The starting design is a 113-residue nanobody against the molybdopterin synthase sulfur carrier subunit of an Acidobacteriota bacterium.

Target sequence: MPVKVMIPSPLRPYAGKRDSAEFSARTVGEALGHLTTEFAELRKHLFTEDGKLRSFVNVYVNDEDIRYLAKENTPTKDGDTISIIPSIAGGASTGVVSGPGTGRSRRREESLFAACSCKSNWNLKE

Starting nanobody: DVQLQASGGGSVQAGGSLRLSCVASQNVSNFKTLGWYRQVPGSQRERVALIAKDFRDLAGSVEGRFTISRDNAKNSIYLQMNNLKPEDSAVYYCRAVLGGPYWGQGTQVTVSS

Predicted complex (target, then binder):
Amino acid sequence: MPVKVMIPSPLRPYAGKRDSAEFSARTVGEALGHLTTEFAELRKHLFTEDGKLRSFVNVYVNDEDIRYLAKENTPTKDGDTISIIPSIAGGASTGVVSGPGTGRSRRREESLFAACSCKSNWNLKE
Amino acid sequence: DVQLQASGGGSVQAGGSLRLSCVASQNVSNFKTLGWYRQVPGSQRERVALIAKDFRDLAGSVEGRFTISRDNAKNSIYLQMNNLKPEDSAVYYCRAVLGGPYWGQGTQVTVSS
Repeated sequence: MPVKVMIPSPLRPYAGKRDSAEFSARTVGEALGHLTTEFAELRKHLFTEDGKLRSFVNVYVNDEDIRYLAKENTPTKDGDTISIIPSIAGGASTGVVSGPGTGRSRRREESLFAACSCKSNWNLKE
Repeated sequence: DVQLQASGGGSVQAGGSLRLSCVASQNVSNFKTLGWYRQVPGSQRERVALIAKDFRDLAGSVEGRFTISRDNAKNSIYLQMNNLKPEDSAVYYCRAVLGGPYWGQGTQVTVSS
């Protein structure tokens, strides 16, 4: 069984609208490398120009945060699941925004881009 | 240890709705991840919904139909399932992670065409 990479909904437009992809990989970094090779648009959303994971991108292997393991060198085996979890600053955790009943699905897309404002660090790190 | 009690399953017609509940034996804010998985006999469990810190997500197959939520005061998580389809029939398990994974006992959902 390959390693399965779960793609979060904000990133699925850059991954052919898929919610997952499977790769043969021995480490988390290798699996993410295969993912960004198959879906080149994902690379800039996951990695800095230096090739490091962006600080607002959390990666879990079988629900263990790789920051507490060997980071990108964390070993993987067949059947493992890798989850890509973007950090969302602000309003998602407490229900501050009225739920999905607002009728504005464009708001969710705007929140995706606004939540990714951390990747535009120079403008929003105030 | 952590105990999870799942409930709310049942039989419904296609297009119907159900709400699953999972009560934890401790504060659900303590867990690193919370989620719902489902399994049909002979298959692996598949993740349907996730809460990780402030992030919530749904599998593509249920996006727009299901909603995951958390009520810290009741130590509970919920899965609201709308517009159910026969392919949603499965045993649904809640899962919580704190150091290691903990699973609820499962609750059956059956959707008739």

Every structure and binding outcome here is predicted, and none is measured. Numbering runs sequentially along each chain, without an antibody scheme.

The nanobody leans heavily on CDR2. Its F55 lies against a nonpolar patch formed by target P8, P10, I85, P86 and I88, and its A52 also meets I85. Binder D57 rests on target P8 and S9, hydrogen-bonds to the backbone and side chain of S9, and forms a salt bridge with R12. That arginine also engages the binder's L58 backbone and framework E63.

Elsewhere in the framework, R47 contacts target M6 and S83, and the G60 backbone bonds to target D19. In CDR1, T33 sits on target Y60, while R95 and V97 of CDR3 meet target D63. Binder K53 lies near the like charge of target R67. This design is the initial reference, meaning the best so far, from which each mutant is made and against which it is judged.

## Mutant 1: positions 97 and 99

V97→P and G99→S both alter CDR3, where V97 rests against target D63 and G99 grazes target E64. The mutant is a poorer predicted binder, with no reliable pose. Proline may restrict the loop unfavorably, but its effect cannot be separated from the serine's.

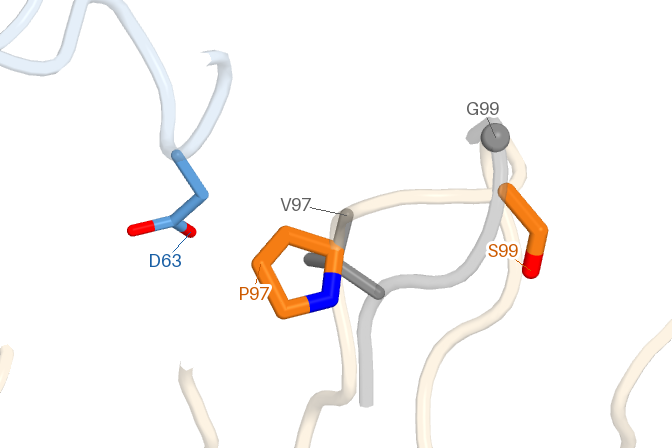
V97→P and G99→S beside target D63, with old side chains gray, new ones orange and target residues blue. The close-ups each come from a single predicted structure, whose polar contacts are dashed; some don't hold up in repeat predictions, and the text doesn't count them.

## Mutant 2: positions 56 and 99

R56→P replaces a CDR2 residue with no stable target contact, and G99→Y enlarges the glycine near target E64. Together they are predicted to impair binding severely. No dependable pose emerges. Position 56 lies between binder F55 and D57, so a proline there could disturb both contact residues through the backbone.

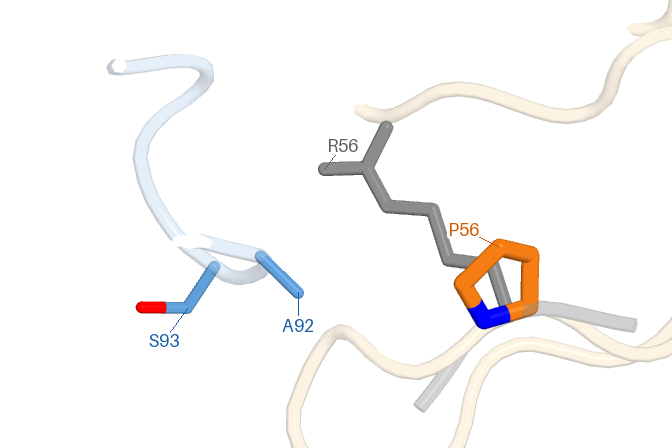
R56→P, overlaid on the reference pose, near target A92 and S93.

## Mutant 3: positions 55 and 95

F55→Y adds a hydroxyl to the ring on the target's nonpolar patch, while R95→Y replaces the salt-bridge partner of target D63. The result is a far poorer predicted binder that cannot be placed with confidence. Burying a hydroxyl and losing a charge pair are both plausible costs.

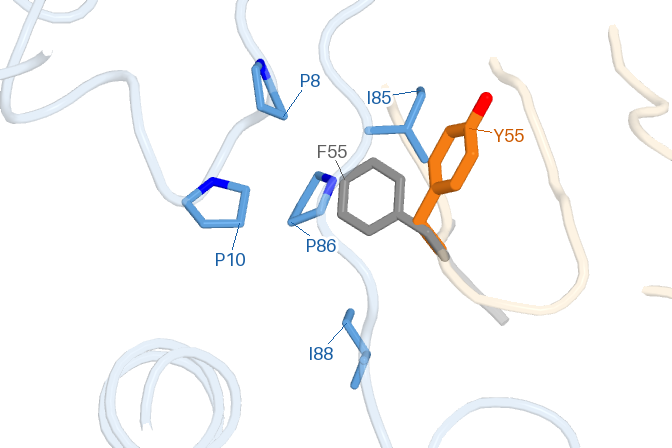
F55→Y, overlaid on the reference pose, among target P8, P10, I85, P86 and I88.

## Mutant 4: positions 55 and 56

F55→M puts a flexible chain in place of the same ring, and R56→S shortens its neighbor, which has no steady partner. This pair is predicted to impair binding greatly, and the pose is uncertain. Methionine is nonpolar but may lack the broad, flat face that suits the target's prolines.

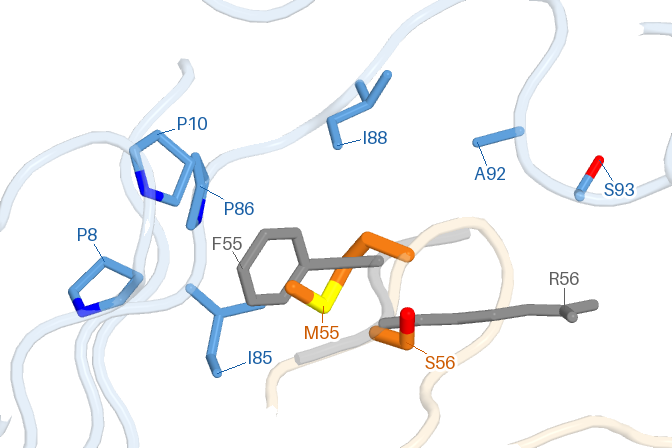
F55→M and R56→S, overlaid on the reference pose, with target P8, P10, I85, P86, I88, A92 and S93.

## Mutant 5: positions 33 and 52

T33→V exchanges a hydroxyl for a methyl group against target Y60, and A52→V enlarges the side chain on target I85. This is a far better predicted binder, and it becomes the reference.

The pose shifts, with V52 spanning target Y60 and I85 and V33 resting against target D63. Binder K32 gains a hydrogen bond to the D63 backbone, and binder D54 now lies against target I88. Fuller nonpolar packing is a likely reason, though this comparison does not divide the credit between the valines.

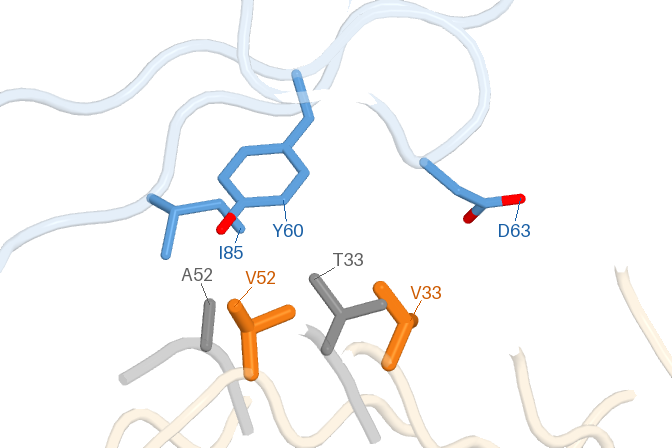
T33→V and A52→V with target Y60, D63 and I85.

## Mutant 6: positions 55 and 59

F55→V shrinks the residue covering the nonpolar patch, and A59→V enlarges one that brushes target R12 and D19. Against the new reference, the mutant is a much poorer predicted binder. Its placement is unreliable, but valine is probably too short to cover the surface that phenylalanine does.

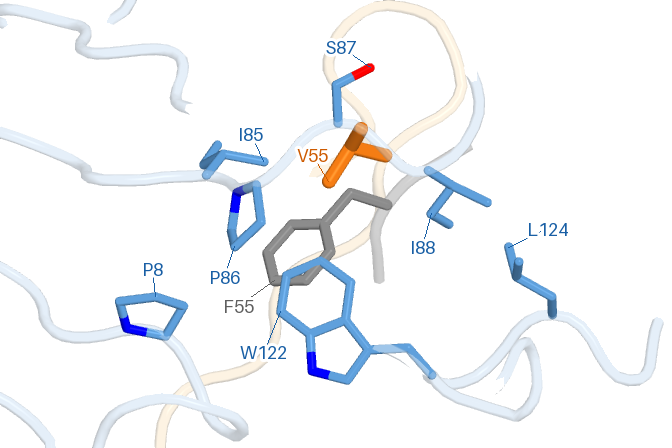
F55→V with target residues including P8, I85, P86 and I88.

## Mutant 7: positions 53, 54 and 58

K53→Y, D54→E and L58→I all fall in CDR2. In the reference, K53 grazes target Y60, D54 meets target I88, and the L58 backbone bonds to target R12. The combination is predicted to impair binding sharply. With no trustworthy pose, the contacts do not explain the loss.

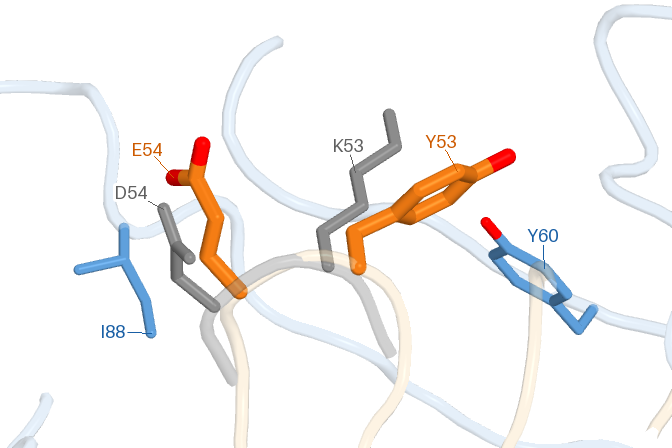
K53→Y and D54→E, overlaid on the reference pose, with target Y60 and I88.

## Mutant 8: positions 57 and 58

D57→E lengthens the acid that engages target P8, S9 and R12, and L58→A trims the residue whose backbone bonds to R12. A far poorer predicted binder results.

In a shifted pose, E57 keeps the P8 contact, the salt bridge and the bond to the S9 backbone, but loses the bond to the S9 side chain. Binder E63 picks up a bond to that serine, A58 still bonds to R12, and binder K32 releases the backbone of target D63. The extra methylene may spoil a close fit even though the charge is conserved.

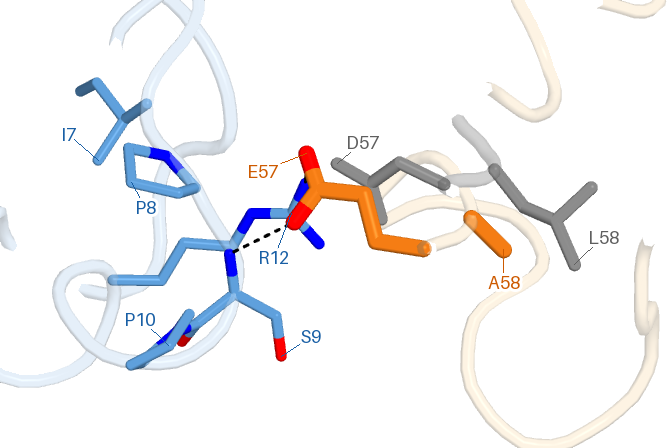
D57→E and L58→A with target I7, P8, S9, P10 and R12.

## Mutant 9: positions 57 and 99

D57→T removes the carboxylate held by target S9 and R12, while G99→V adds bulk near target E64. These replacements are predicted to impair binding heavily, and no clear pose is found. Threonine cannot form the salt bridge, which may account for part of the loss.

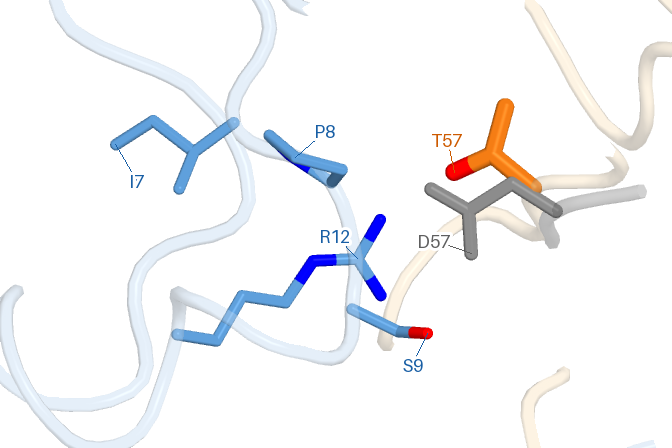
D57→T, overlaid on the reference pose, with target I7, P8, S9 and R12.

## Mutant 10: positions 52 and 54

V52→T introduces a hydroxyl where valine touches target Y60 and I85, and D54→Y puts a ring where aspartate meets target I88. The mutant is a much poorer predicted binder of uncertain orientation. Polarity at 52 or crowding at 54 could be responsible.

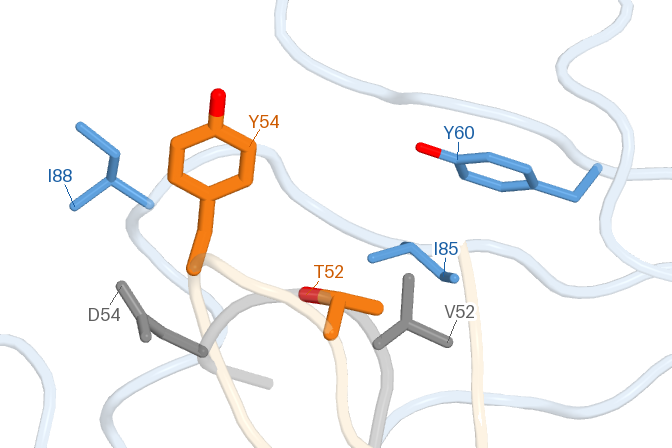
V52→T and D54→Y with target Y60, I85 and I88.

## Mutant 11: positions 33 and 58

V33→T restores the starting residue where valine contacts target D63, and L58→Y enlarges the residue whose backbone bonds to target R12. The pair is predicted to impair binding greatly.

Y58 keeps the backbone bond, but the pose moves and T33 only skims D63. Binder K32 loses its bond to the D63 backbone and a salt bridge with target E64, and binder V52 leaves target Y60. This suggests that V33 helps seat its neighbors, although the tyrosine may contribute to the loss.

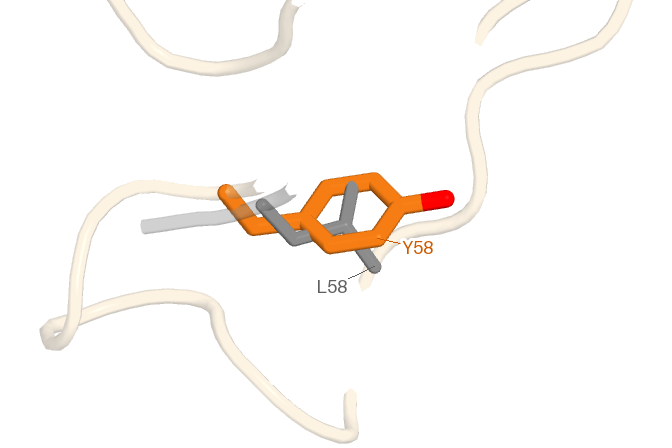
L58→Y, with no target residue close enough to be drawn.

## Mutant 12: positions 33, 50 and 58

V33→R changes the valine against target D63, L50→T changes a leucine lightly touching target I85, and L58→Y again alters the backbone partner of target R12. This too is a far poorer predicted binder, with no credible pose. Arginine might pair with D63 in principle, but could be too large for the space.

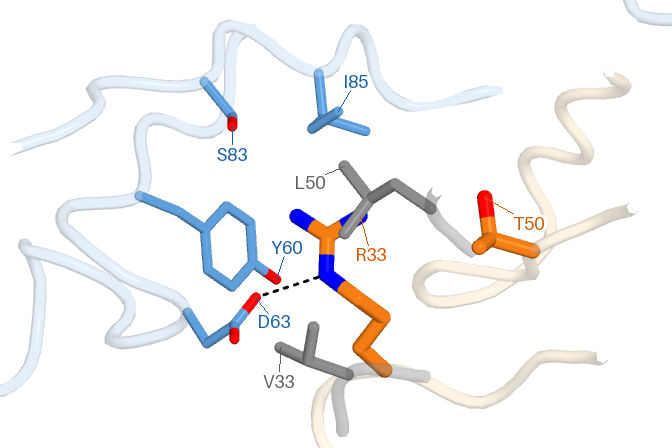
V33→R and L50→T with target Y60, D63, S83 and I85.

## Mutant 13: positions 33, 53 and 58

V33→T and L58→Y recur at the contacts with target D63 and R12, joined by K53→G, which removes a side chain grazing target Y60. The three are predicted to impair binding severely.

T33 makes only glancing contact with Y60 and D63, G53 has no stable partner, and Y58 retains its backbone bond. Binder K32 and V52 lose the same contacts as in mutant 11, so the shared replacements are the likely cause.

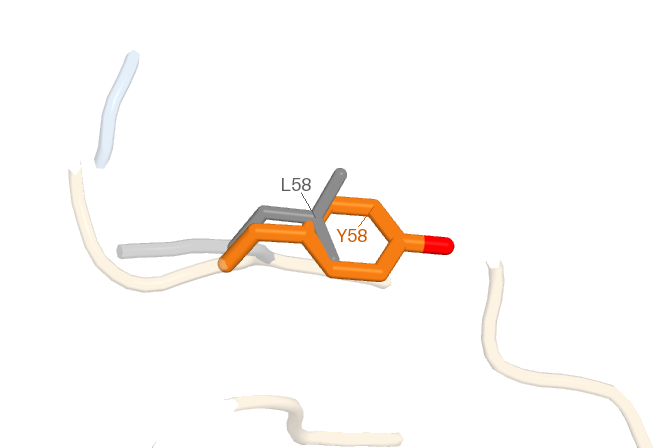
L58→Y in this mutant, with no target residue within drawing range.

## Mutant 14: positions 32 and 50

K32→S removes the lysine that bonds to the backbone of target D63 and pairs with target E64. L50→I reshapes the side chain that brushes target I85. The mutant is a better predicted binder, and both replacements pass into the reference.

The pose shifts, and neither S32 nor I50 holds a steady target contact, so the contacts do not explain the gain. The lysine's bonds appear dispensable here, which cautions against blaming earlier losses on their disappearance.

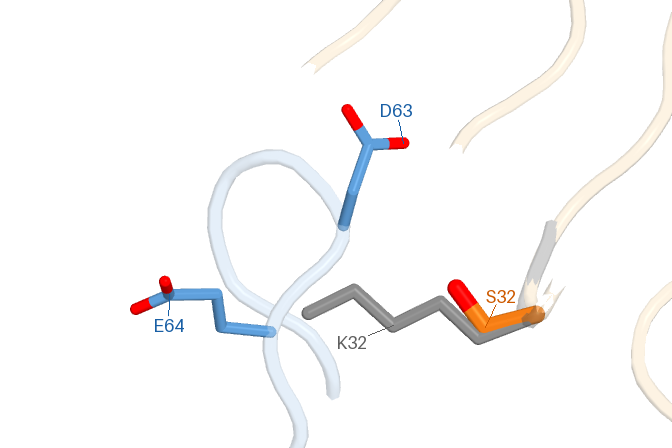
K32→S with target D63 and E64.

## Mutant 15: positions 54, 95 and 101

D54→L replaces the acid against target I88, R95→K changes the base paired with target D63, and P101→T alters a residue at the fringe of D63. The set is predicted to improve binding and becomes the reference.

The pose adjusts, but the partners persist: L54 lies on I88, K95 keeps the salt bridge, and T101 grazes D63. Leucine suits an isoleucine neighbor better than a carboxylate does, a plausible explanation that remains untested in isolation.

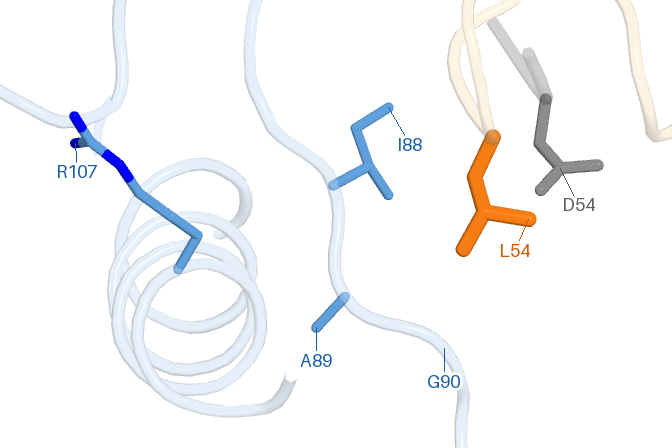
D54→L with target I88, A89, G90 and R107.

## Mutant 16: positions 58, 97 and 101

L58→P constrains the backbone that bonds to target R12. V97→A trims a contact with target D63, and T101→E puts an acid where threonine skims that aspartate. The outcome is a far poorer predicted binder without a dependable pose. Backbone strain, lost packing and charge repulsion are all possible.

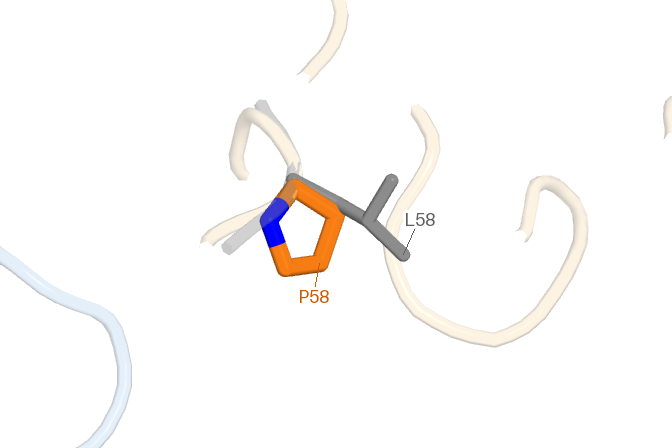
L58→P, overlaid on the reference pose, with no target residue near enough to draw.

## Mutant 17: positions 55, 57 and 58

F55→P, D57→E and L58→N alter the CDR2 stretch that covers the nonpolar patch and engages target S9 and R12. They are predicted to impair binding greatly. The placement is unreliable, but losing the aromatic ring while lengthening the acid probably disrupts both sets of contacts.

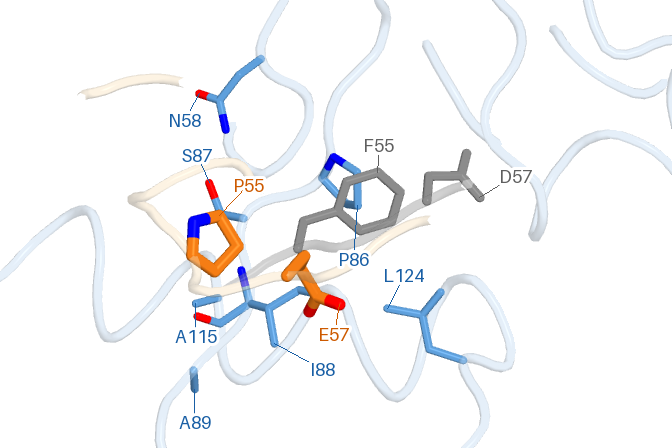
F55→P and D57→E, overlaid on the reference pose, with target residues including P86, S87, I88 and A89.

## Mutant 18: positions 55 and 59

F55→H offers the nonpolar patch a smaller, polar ring, and A59→S adds a hydroxyl at the edge of target R12 and D19. This mutant is a much poorer predicted binder, and its pose is unresolved. An aromatic ring alone may not suffice at 55, though the serine could share the blame.

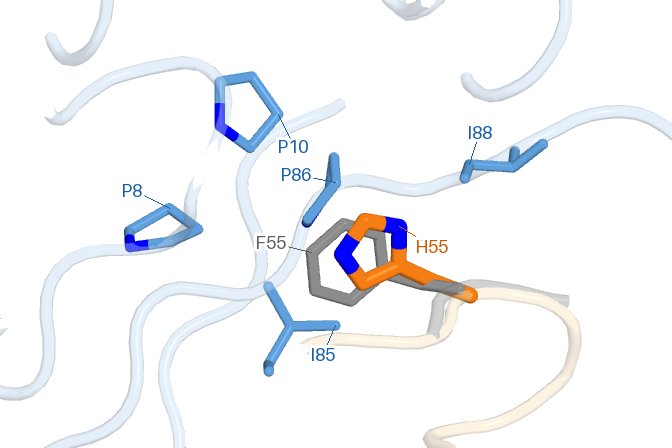
F55→H, overlaid on the reference pose, among target P8, P10, I85, P86 and I88.

## What this target wants from a binder

The best design overall is mutant 15, carrying K32→S, T33→V, L50→I, A52→V, D54→L, R95→K and P101→T. It is a far better predicted binder than the start and has a confidently modelled interface.

Final nanobody: DVQLQASGGGSVQAGGSLRLSCVASQNVSNFSVLGWYRQVPGSQRERVAIIVKLFRDLAGSVEGRFTISRDNAKNSIYLQMNNLKPEDSAVYYCKAVLGGTYWGQGTQVTVSS

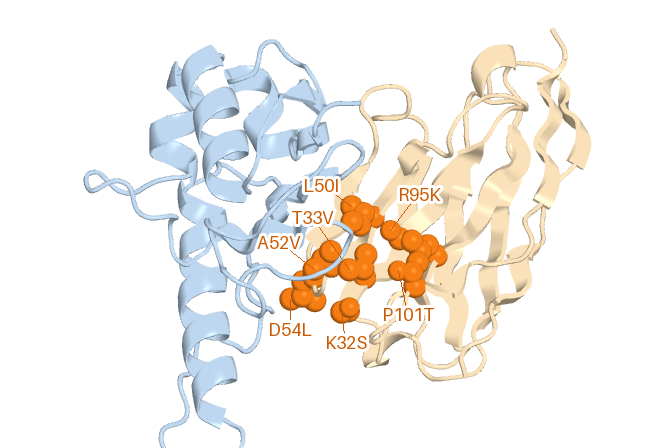
The whole final complex, with the target pale blue, the binder pale orange and side chains that differ from the start as orange spheres.

The predictions favor a nonpolar center, with binder F55 across target P8, P10, I85, P86 and I88. Every mutant replacing it, whether with tyrosine, methionine, valine, proline or histidine, is a far poorer predicted binder, although each carries other replacements too. Around it, the favored design uses compact hydrophobic side chains: V33 on target Y60, V52 across target Y60 and I85, and L54 on target I88.

Among the polar contacts, the predictions favor a short acid at binder position 57 for target S9 and R12, and a positive charge at 95, with V97 alongside, for target D63. Binder L58 is worth keeping: it bonds through its backbone, yet every mutant that replaces it is predicted to impair binding. Framework R47, G60 and E63 retain their starting contacts but are never varied, while positions 32 and 50 need no steady contact.

The changes to avoid, on this modelled evidence, are polar residues at 33 and 52, a longer or uncharged side chain at 57, new prolines in the contact loops, and the loss of phenylalanine at 55.